# Side-chain recognition at a β-sheet of acetyl-CoA carboxylase

A phenylalanine lies in the middle of a β-sheet face on this target, an acetyl-CoA carboxylase from Bacillota, or possibly one domain of it. Around the ring are leucine, valine and proline, with tyrosines and arginines farther out.

Target sequence: MDKAWNKENESEKICERIKRYFTNRWRTRYWVSVVYYEPEHGYNLFLNIQPRNAYSRSIPIARLADCDYSELLDIITDVRQTYHFTLNYLNFPDDQVRKMRRNFR

Starting sequence of the 94-residue minibinder: SNKEQLKKRIFEAGDQILKSGNKLSKEELGELSGEFVAMVRAVYYPKNVKEKLKKLEAAVKAFKNGKISVDELLKRAEELVPALKEYEAKKRAQ

Co-folded model of the target and the binder:
């Protein structure tokens, strides 16, 4: 089955999805959740939006099936050239969380 | 750490769908349900959750296309949300 993403343009697609939802609203927190998803041997990314005193949203911005750690780092690095959001990690082993935090302050 | 934050959003969204879904516009319910499916698919993978998730995902597509009612969509959400809660409770208890 064909991959739903490719290395050459996935960062640009992620940024386009973020742009749709990142509207410069004041009193709104934005951050990205990075989820290790073992069944697809890859990662899922969500843009989290928390307005003050309103319901949060979590928007899917990437589904990176069959994506290794090095490819993930490249994608995140490229996205952060435009959107330098805080990253949170789910289902990562603790040692990998520490490694990711050293790479992305 | 905010590593549990996406899971909290998942259960909030599930509860919103079940408690308030018939009070939302079709556009709002479709969007909320689509986000819920995307989050669940990205985090959970046990067999019975995946089976119920596939049914809800199909229902969301059909609902957005006007082919099924709010009640049919909510039925699929009601099948999935308790299964997620049960799975999470068992996982925490080991």
């Amino acid at each position: 089955m064909d991959k739903a993403w490719n290395k050459e343009n996935e960062s640009e697609k992620i940024c386009e999805r973020i742009k749709r939802y990142f509207t410069n609203r004041w009193r709104t927190r934005y951050w990205v959740s990075v989820v290790y998803y073992e069944p697809e041997h890859g990662y899922n990314l969500f843009l989290n939006i928390q307005p003050r005193n309103a319901y949060s949203r979590s928007i899917p911005i990437a589904r990176l099936a069959d994506c290794d750690y090095s490819e993930l780092l490249d994608i995140i690095t490229d996205v952060r050239q435009t959107y330098h959001f805080t990253l949170n990690y789910l289902n990562f082993p603790d040692d990998q969380v520490r490694k990711m935090r050293r790479n992305f302050r | 750490s905010n590593k549990e934050q996406l899971k909290k959003r998942i259960f909030e969204a599930g509860d919103q769908i079940l408690k308030s879904g018939n009070k939302l516009s079709k556009e709002e319910l479709g969007e909320l349900s689509g986000e819920f499916v995307a989050m669940v698919r990205a985090v959970y993978y046990p067999k019975n959750v995946k089976e119920k998730l596939k049914k809800l995902e199909a229902a969301v597509k059909a609902f957005k296309n006007g082919k099924i009612s709010v009640d049919e969509l909510l039925k699929r959400a009601e099948e999935l949300v308790p299964a997620l809660k049960e799975y999470e409770a068992k996982k925490r208890a080991q």

Every structure and binding effect described here came from computation, with no experimental measurement. Each trial edited the best design so far and was compared with it. Target residues are identified as such, and all others belong to the binder.

## 1. Arg9Gln + Val43Trp

Arg9, in the first helix, hydrogen-bonded to the backbone of target Ser56, while Val43, in the loop after the second helix, lay against target Leu90. Predicted affinity decreased, and the variant could not be placed reliably. Glutamine's shorter reach or tryptophan's bulk may have been responsible. Neither edit was kept.

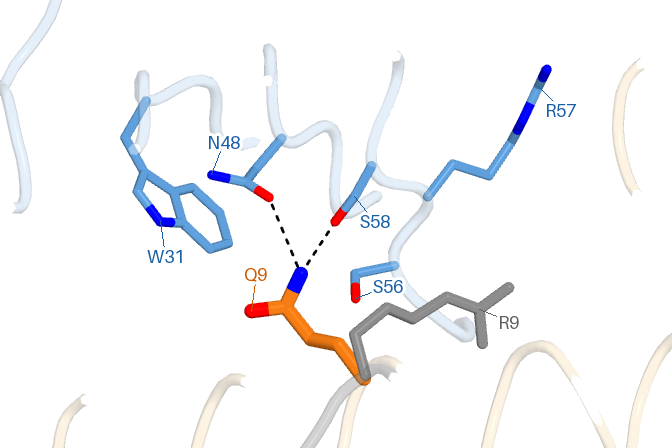
Arg9Gln, with the old side chain gray, the new one orange, and target residues including Trp31, Ser56 and Ser58 blue. In every panel, a dashed line is a polar contact in that particular model; the text counts only contacts that most of the models share.

## 2. Arg9His + Glu35Pro

Arg9 bonded to target Ser56, and Glu35, in the second helix, formed a salt bridge with target Arg57. The predicted effect was strongly negative, and the pair was dropped. No dependable binding geometry emerged. Proline removes the charge and tends to disrupt helices, although histidine may also have contributed.

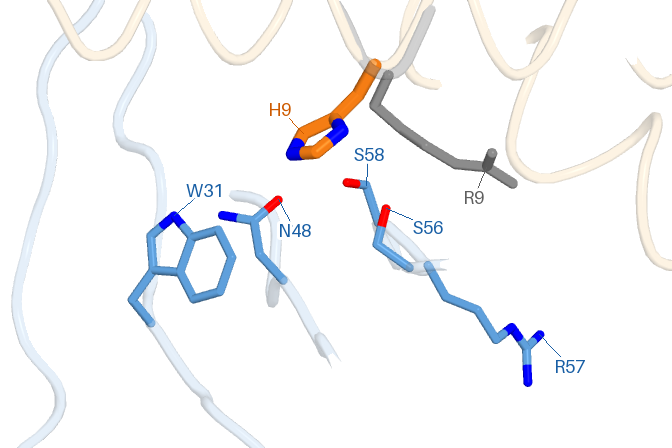
Arg9His, overlaid on the earlier design's pose, near target Trp31, Ser56 and Arg57.

## 3. Gln16Ala

Gln16, in the first helix, only grazed target Tyr55. Predicted affinity was essentially unchanged, and glutamine stayed. Alanine settled against the tyrosine, while the hydrogen bonds from Arg9 to target Ser56 and from Ala42 to target Asn44 disappeared. The glutamine amide apparently contributed little.

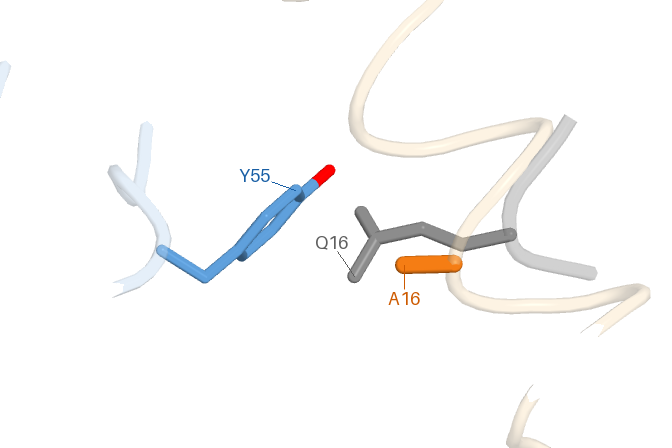
Gln16Ala beside target Tyr55.

## 4. Glu31Gln + Tyr44Arg

Glu31, in the second helix, made a salt bridge with target Arg57, and the loop residue Tyr44 brushed target Tyr37. The variant greatly underperformed in silico and was set aside. Its placement was uncertain. Both edits made the binder more positive, which may suit an arginine-bearing surface poorly.

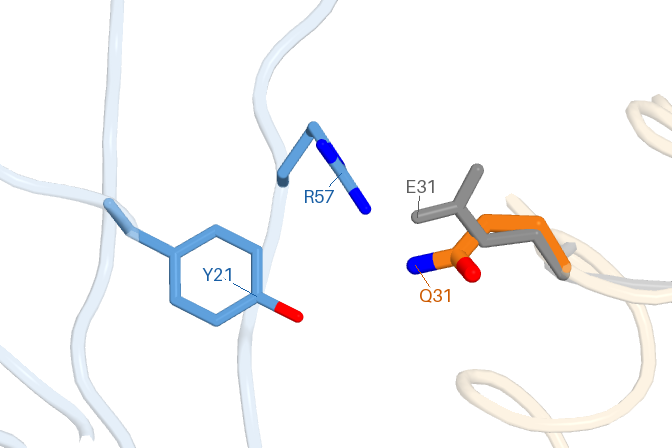
Glu31Gln, overlaid on the earlier design's pose, with target Tyr21 and Arg57.

## 5. Asn2Arg + Glu35Asn

Asn2, at the start of the first helix, rested on target Asn88, while Glu35 paired with target Arg57. These edits were predicted to impair binding severely and were discarded. The model gave no trustworthy arrangement. Again an acid was lost and an arginine added, suggesting an electrostatic penalty without separating the two causes.

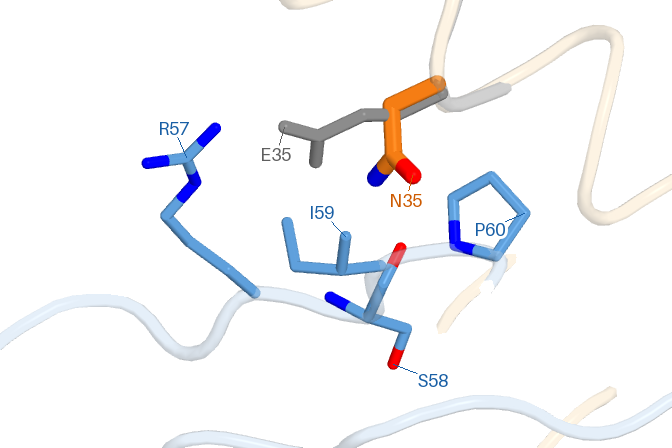
Glu35Asn, overlaid on the earlier design's pose, along target Arg57 to Pro60.

## 6. Arg9Lys

Arg9, the partner of the target's Ser56 backbone, was here replaced alone. Predicted affinity decreased, so arginine remained. The complex was poorly defined. Since lysine preserves the charge, the position probably depends on arginine's reach or its flat, hydrogen-bonding guanidinium group, which glutamine and histidine also lack.

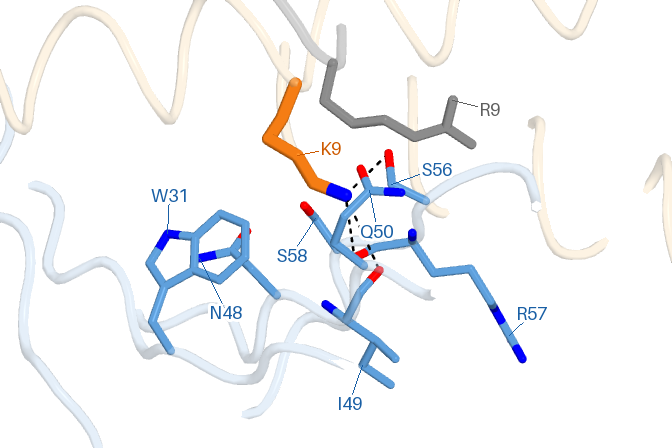
Arg9Lys among target residues including Trp31, Asn48, Ser56 and Ser58.

## 7. Leu6Arg + Gln16Tyr

Leu6, in the first helix, sat against target Phe46 and Leu90, and Gln16 lightly touched target Tyr55. The predicted effect was large and negative, and the pair was not retained. No reliable contacts could be assigned. Placing a charge on a hydrophobic patch is a plausible cause, but this trial alone could not distinguish the edits.

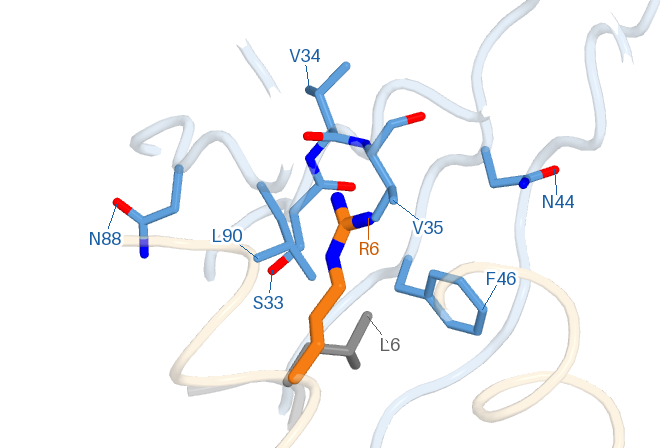
Leu6Arg, overlaid on the earlier design's pose, facing target Val35, Phe46 and Leu90.

## 8. Arg41Met

Arg41, in the second helix, made a backbone hydrogen bond to target Tyr37 and lay near the like charge of target Arg63. The predicted effect was neutral, and the edit was not adopted. Methionine preserved the backbone bond and removed the charge. Elsewhere, Gln5 and Arg9 gained hydrogen bonds to target Asn88 and Ser58 respectively, while Ala38 lost contact with target Pro60. The repulsion may have been mild, or its relief offset.

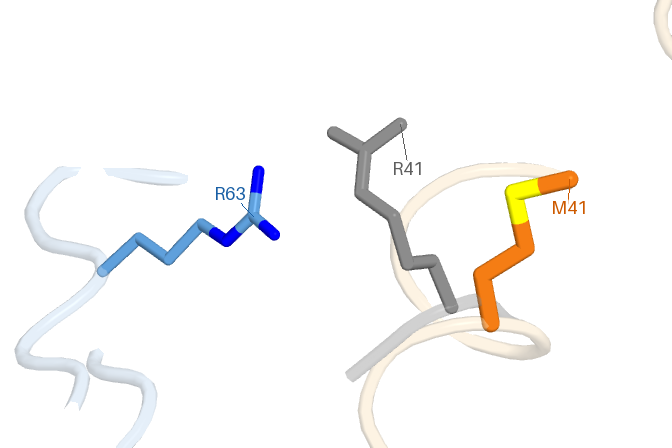
Arg41Met next to target Arg63.

## 9. Ala42Trp

Ala42 ended the second helix against target Asn44 and Phe46, with a backbone hydrogen bond to the former. Predicted affinity decreased sharply, and alanine was retained. The variant found no convincing fit, probably because the helix approaches the sheet too closely to admit an indole ring.

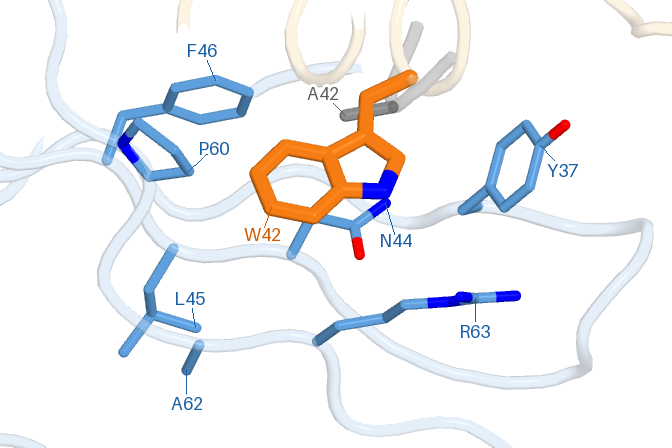
Ala42Trp amid target Tyr37, Asn44, Phe46 and Pro60.

## 10. Gln16Tyr

Gln16 had only marginal contact with target Tyr55. This single edit was predicted to improve binding and was carried forward. Tyr16 lay against the target tyrosine, probably offering it a broader, aromatic surface. Leu32 met target Arg57, and Glu31 exchanged its salt bridge for a hydrogen bond to target Tyr21, while Lys7 left target Leu90. The result pointed to Leu6Arg as the likely liability in trial 7.

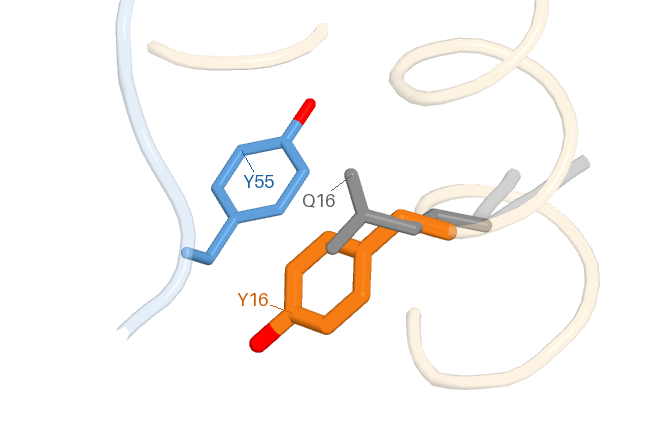
Gln16Tyr beside target Tyr55.

## 11. Met39Tyr

Met39, in the second helix, contacted target Phe46 and Ser58. The variant underperformed the best design so far by a wide margin in silico, so methionine stayed. Tyrosine reached the same partners, but Gln5, Glu31 and Leu32 lost their respective contacts with target Asn88, Tyr21 and Arg57. A rigid ring may have displaced the helices where a flexible chain had fitted.

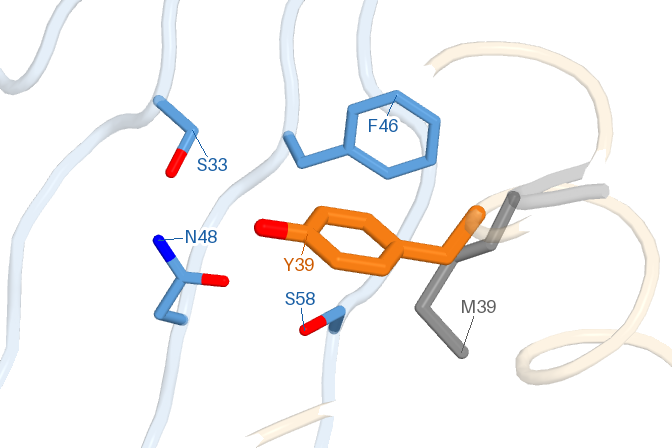
Met39Tyr with target Ser33, Phe46, Asn48 and Ser58.

## 12. Ala13Ser + Tyr44Val

Ala13, in the first helix, skimmed target Tyr55, as Tyr44 did target Tyr37. Predicted affinity increased greatly, and both edits were kept. Ser13 remained peripheral, whereas Val44 nestled against target Tyr37 and Pro39, replacing Tyr45 at the former. The salt bridge between Glu31 and target Arg57 returned, although Leu6 left target Leu90. Compact valine may have seated the loop better, but its contribution was not isolated from that of serine.

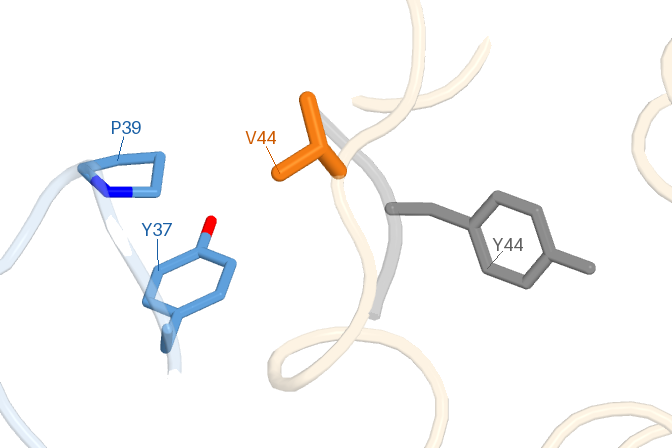
Tyr44Val with target Tyr37 and Pro39.

## 13. Tyr16Ile

Tyr16 leaned on target Tyr55. The predicted effect of isoleucine was negative, and tyrosine was retained. Ile16 touched the same ring, so the contacts alone did not explain the difference. An aromatic face may match that ring better than a branched aliphatic chain, alanine or glutamine does.

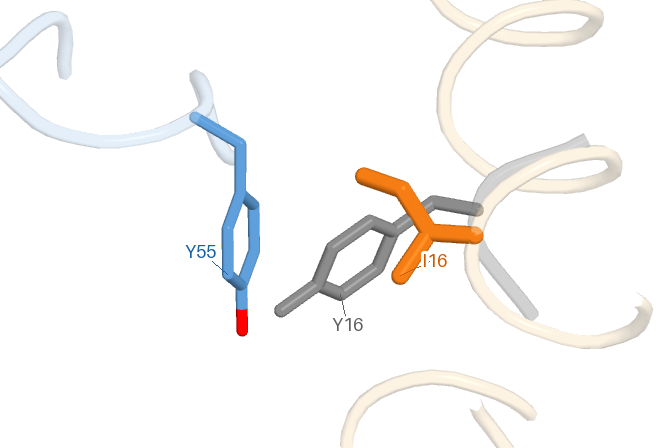
Tyr16Ile beside target Tyr55.

## 14. Gln5Asn + Ala38Val

Gln5, in the first helix, hydrogen-bonded to target Asn88, and Ala38, in the second, rested on target Pro60. The pair was predicted to impair binding markedly and was dropped. The shorter Asn5 lost the bond. Val38 added contact with target Phe46, but Glu35 and Arg41 drew away from target Pro60 and Arg63 respectively. The shortened amide or valine's β-branching, which helices accommodate poorly, could have been responsible.

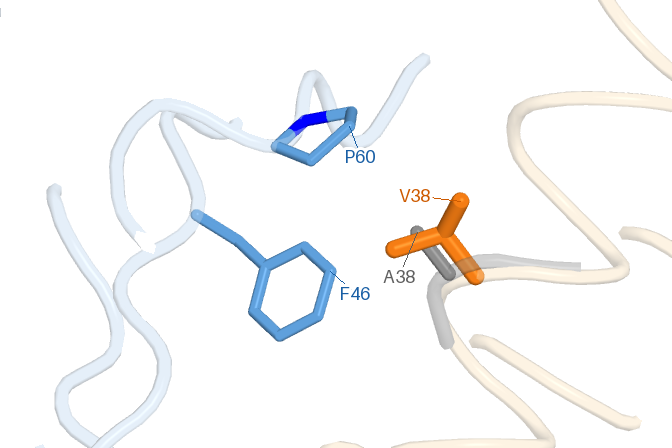
Ala38Val with target Phe46 and Pro60.

## 15. Ala38Leu + Val43Lys

Ala38 adjoined target Pro60, while Val43 by now only brushed target Tyr37. The variant performed about equally in silico and was not adopted. Leu38 reached target Phe46 and Pro60, and Lys43 grazed target Glu38, Pro39 and Asn91. Asn2 gained hydrogen bonds to the target backbone as Gln5 lost its bond to target Asn88. Size alone at position 38 therefore seemed unlikely to explain trial 14, although these edits may have offset each other.

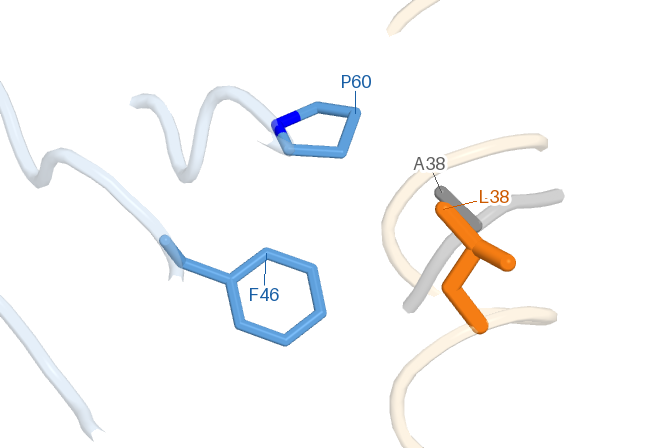
Ala38Leu with target Phe46 and Pro60.

## 16. Leu6Phe + Val43Leu

In the best design so far, Leu6 lay against target Val35, and Val43 scarcely reached target Tyr37. The variant outperformed that design in silico, and both edits were kept. Phe6 spanned target Phe46 and Leu90, while Leu43 made only glancing contacts. Lys3 gained a hydrogen bond to target Asn91, although Gln5 and Arg9 lost theirs to target Asn88 and Ser56. Fuller coverage of the hydrophobic patch is a plausible reason, but neither edit was tested alone.

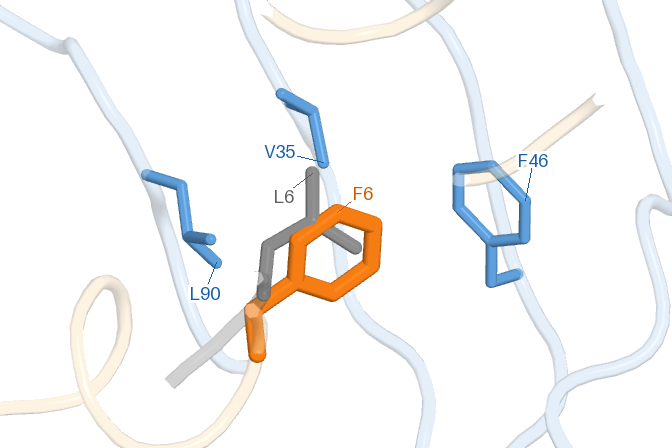
Leu6Phe facing target Val35, Phe46 and Leu90.

## What the target wants from a binder

The best design overall carried Leu6Phe + Ala13Ser + Gln16Tyr + Val43Leu + Tyr44Val. It far outperformed the start in silico, and its interface was modelled with confidence.

Final sequence: SNKEQFKKRIFESGDYILKSGNKLSKEELGELSGEFVAMVRALVYPKNVKEKLKKLEAAVKAFKNGKISVDELLKRAEELVPALKEYEAKKRAQ

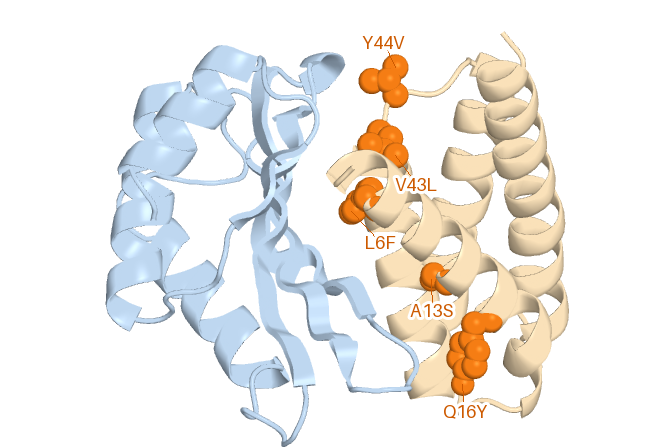
The final complex, with the target pale blue, the binder pale orange, and side chains that differ from the start as orange spheres.

The predictions favor a hydrophobic center around target Phe46, built from phenylalanine at binder position 6, flexible methionine at 39, and alanine at 38 and 42. At the edges, they favor tyrosine at 16 against target Tyr55 and compact valine at 44 against target Tyr37 and Pro39. Support for Phe6 and Val44 comes only from their pairings with Leu43 and Ser13 respectively.

Among polar residues, the predictions favor arginine at 9, within reach of target Ser56 and Ser58, and glutamates at 31 and 35 beside target Arg57. They disfavor large rings at 39 and 42, lysine at 9 and isoleucine at 16. Paired edits also argue against a charge at 6, proline within the second helix, and giving up either glutamate while adding positive charge.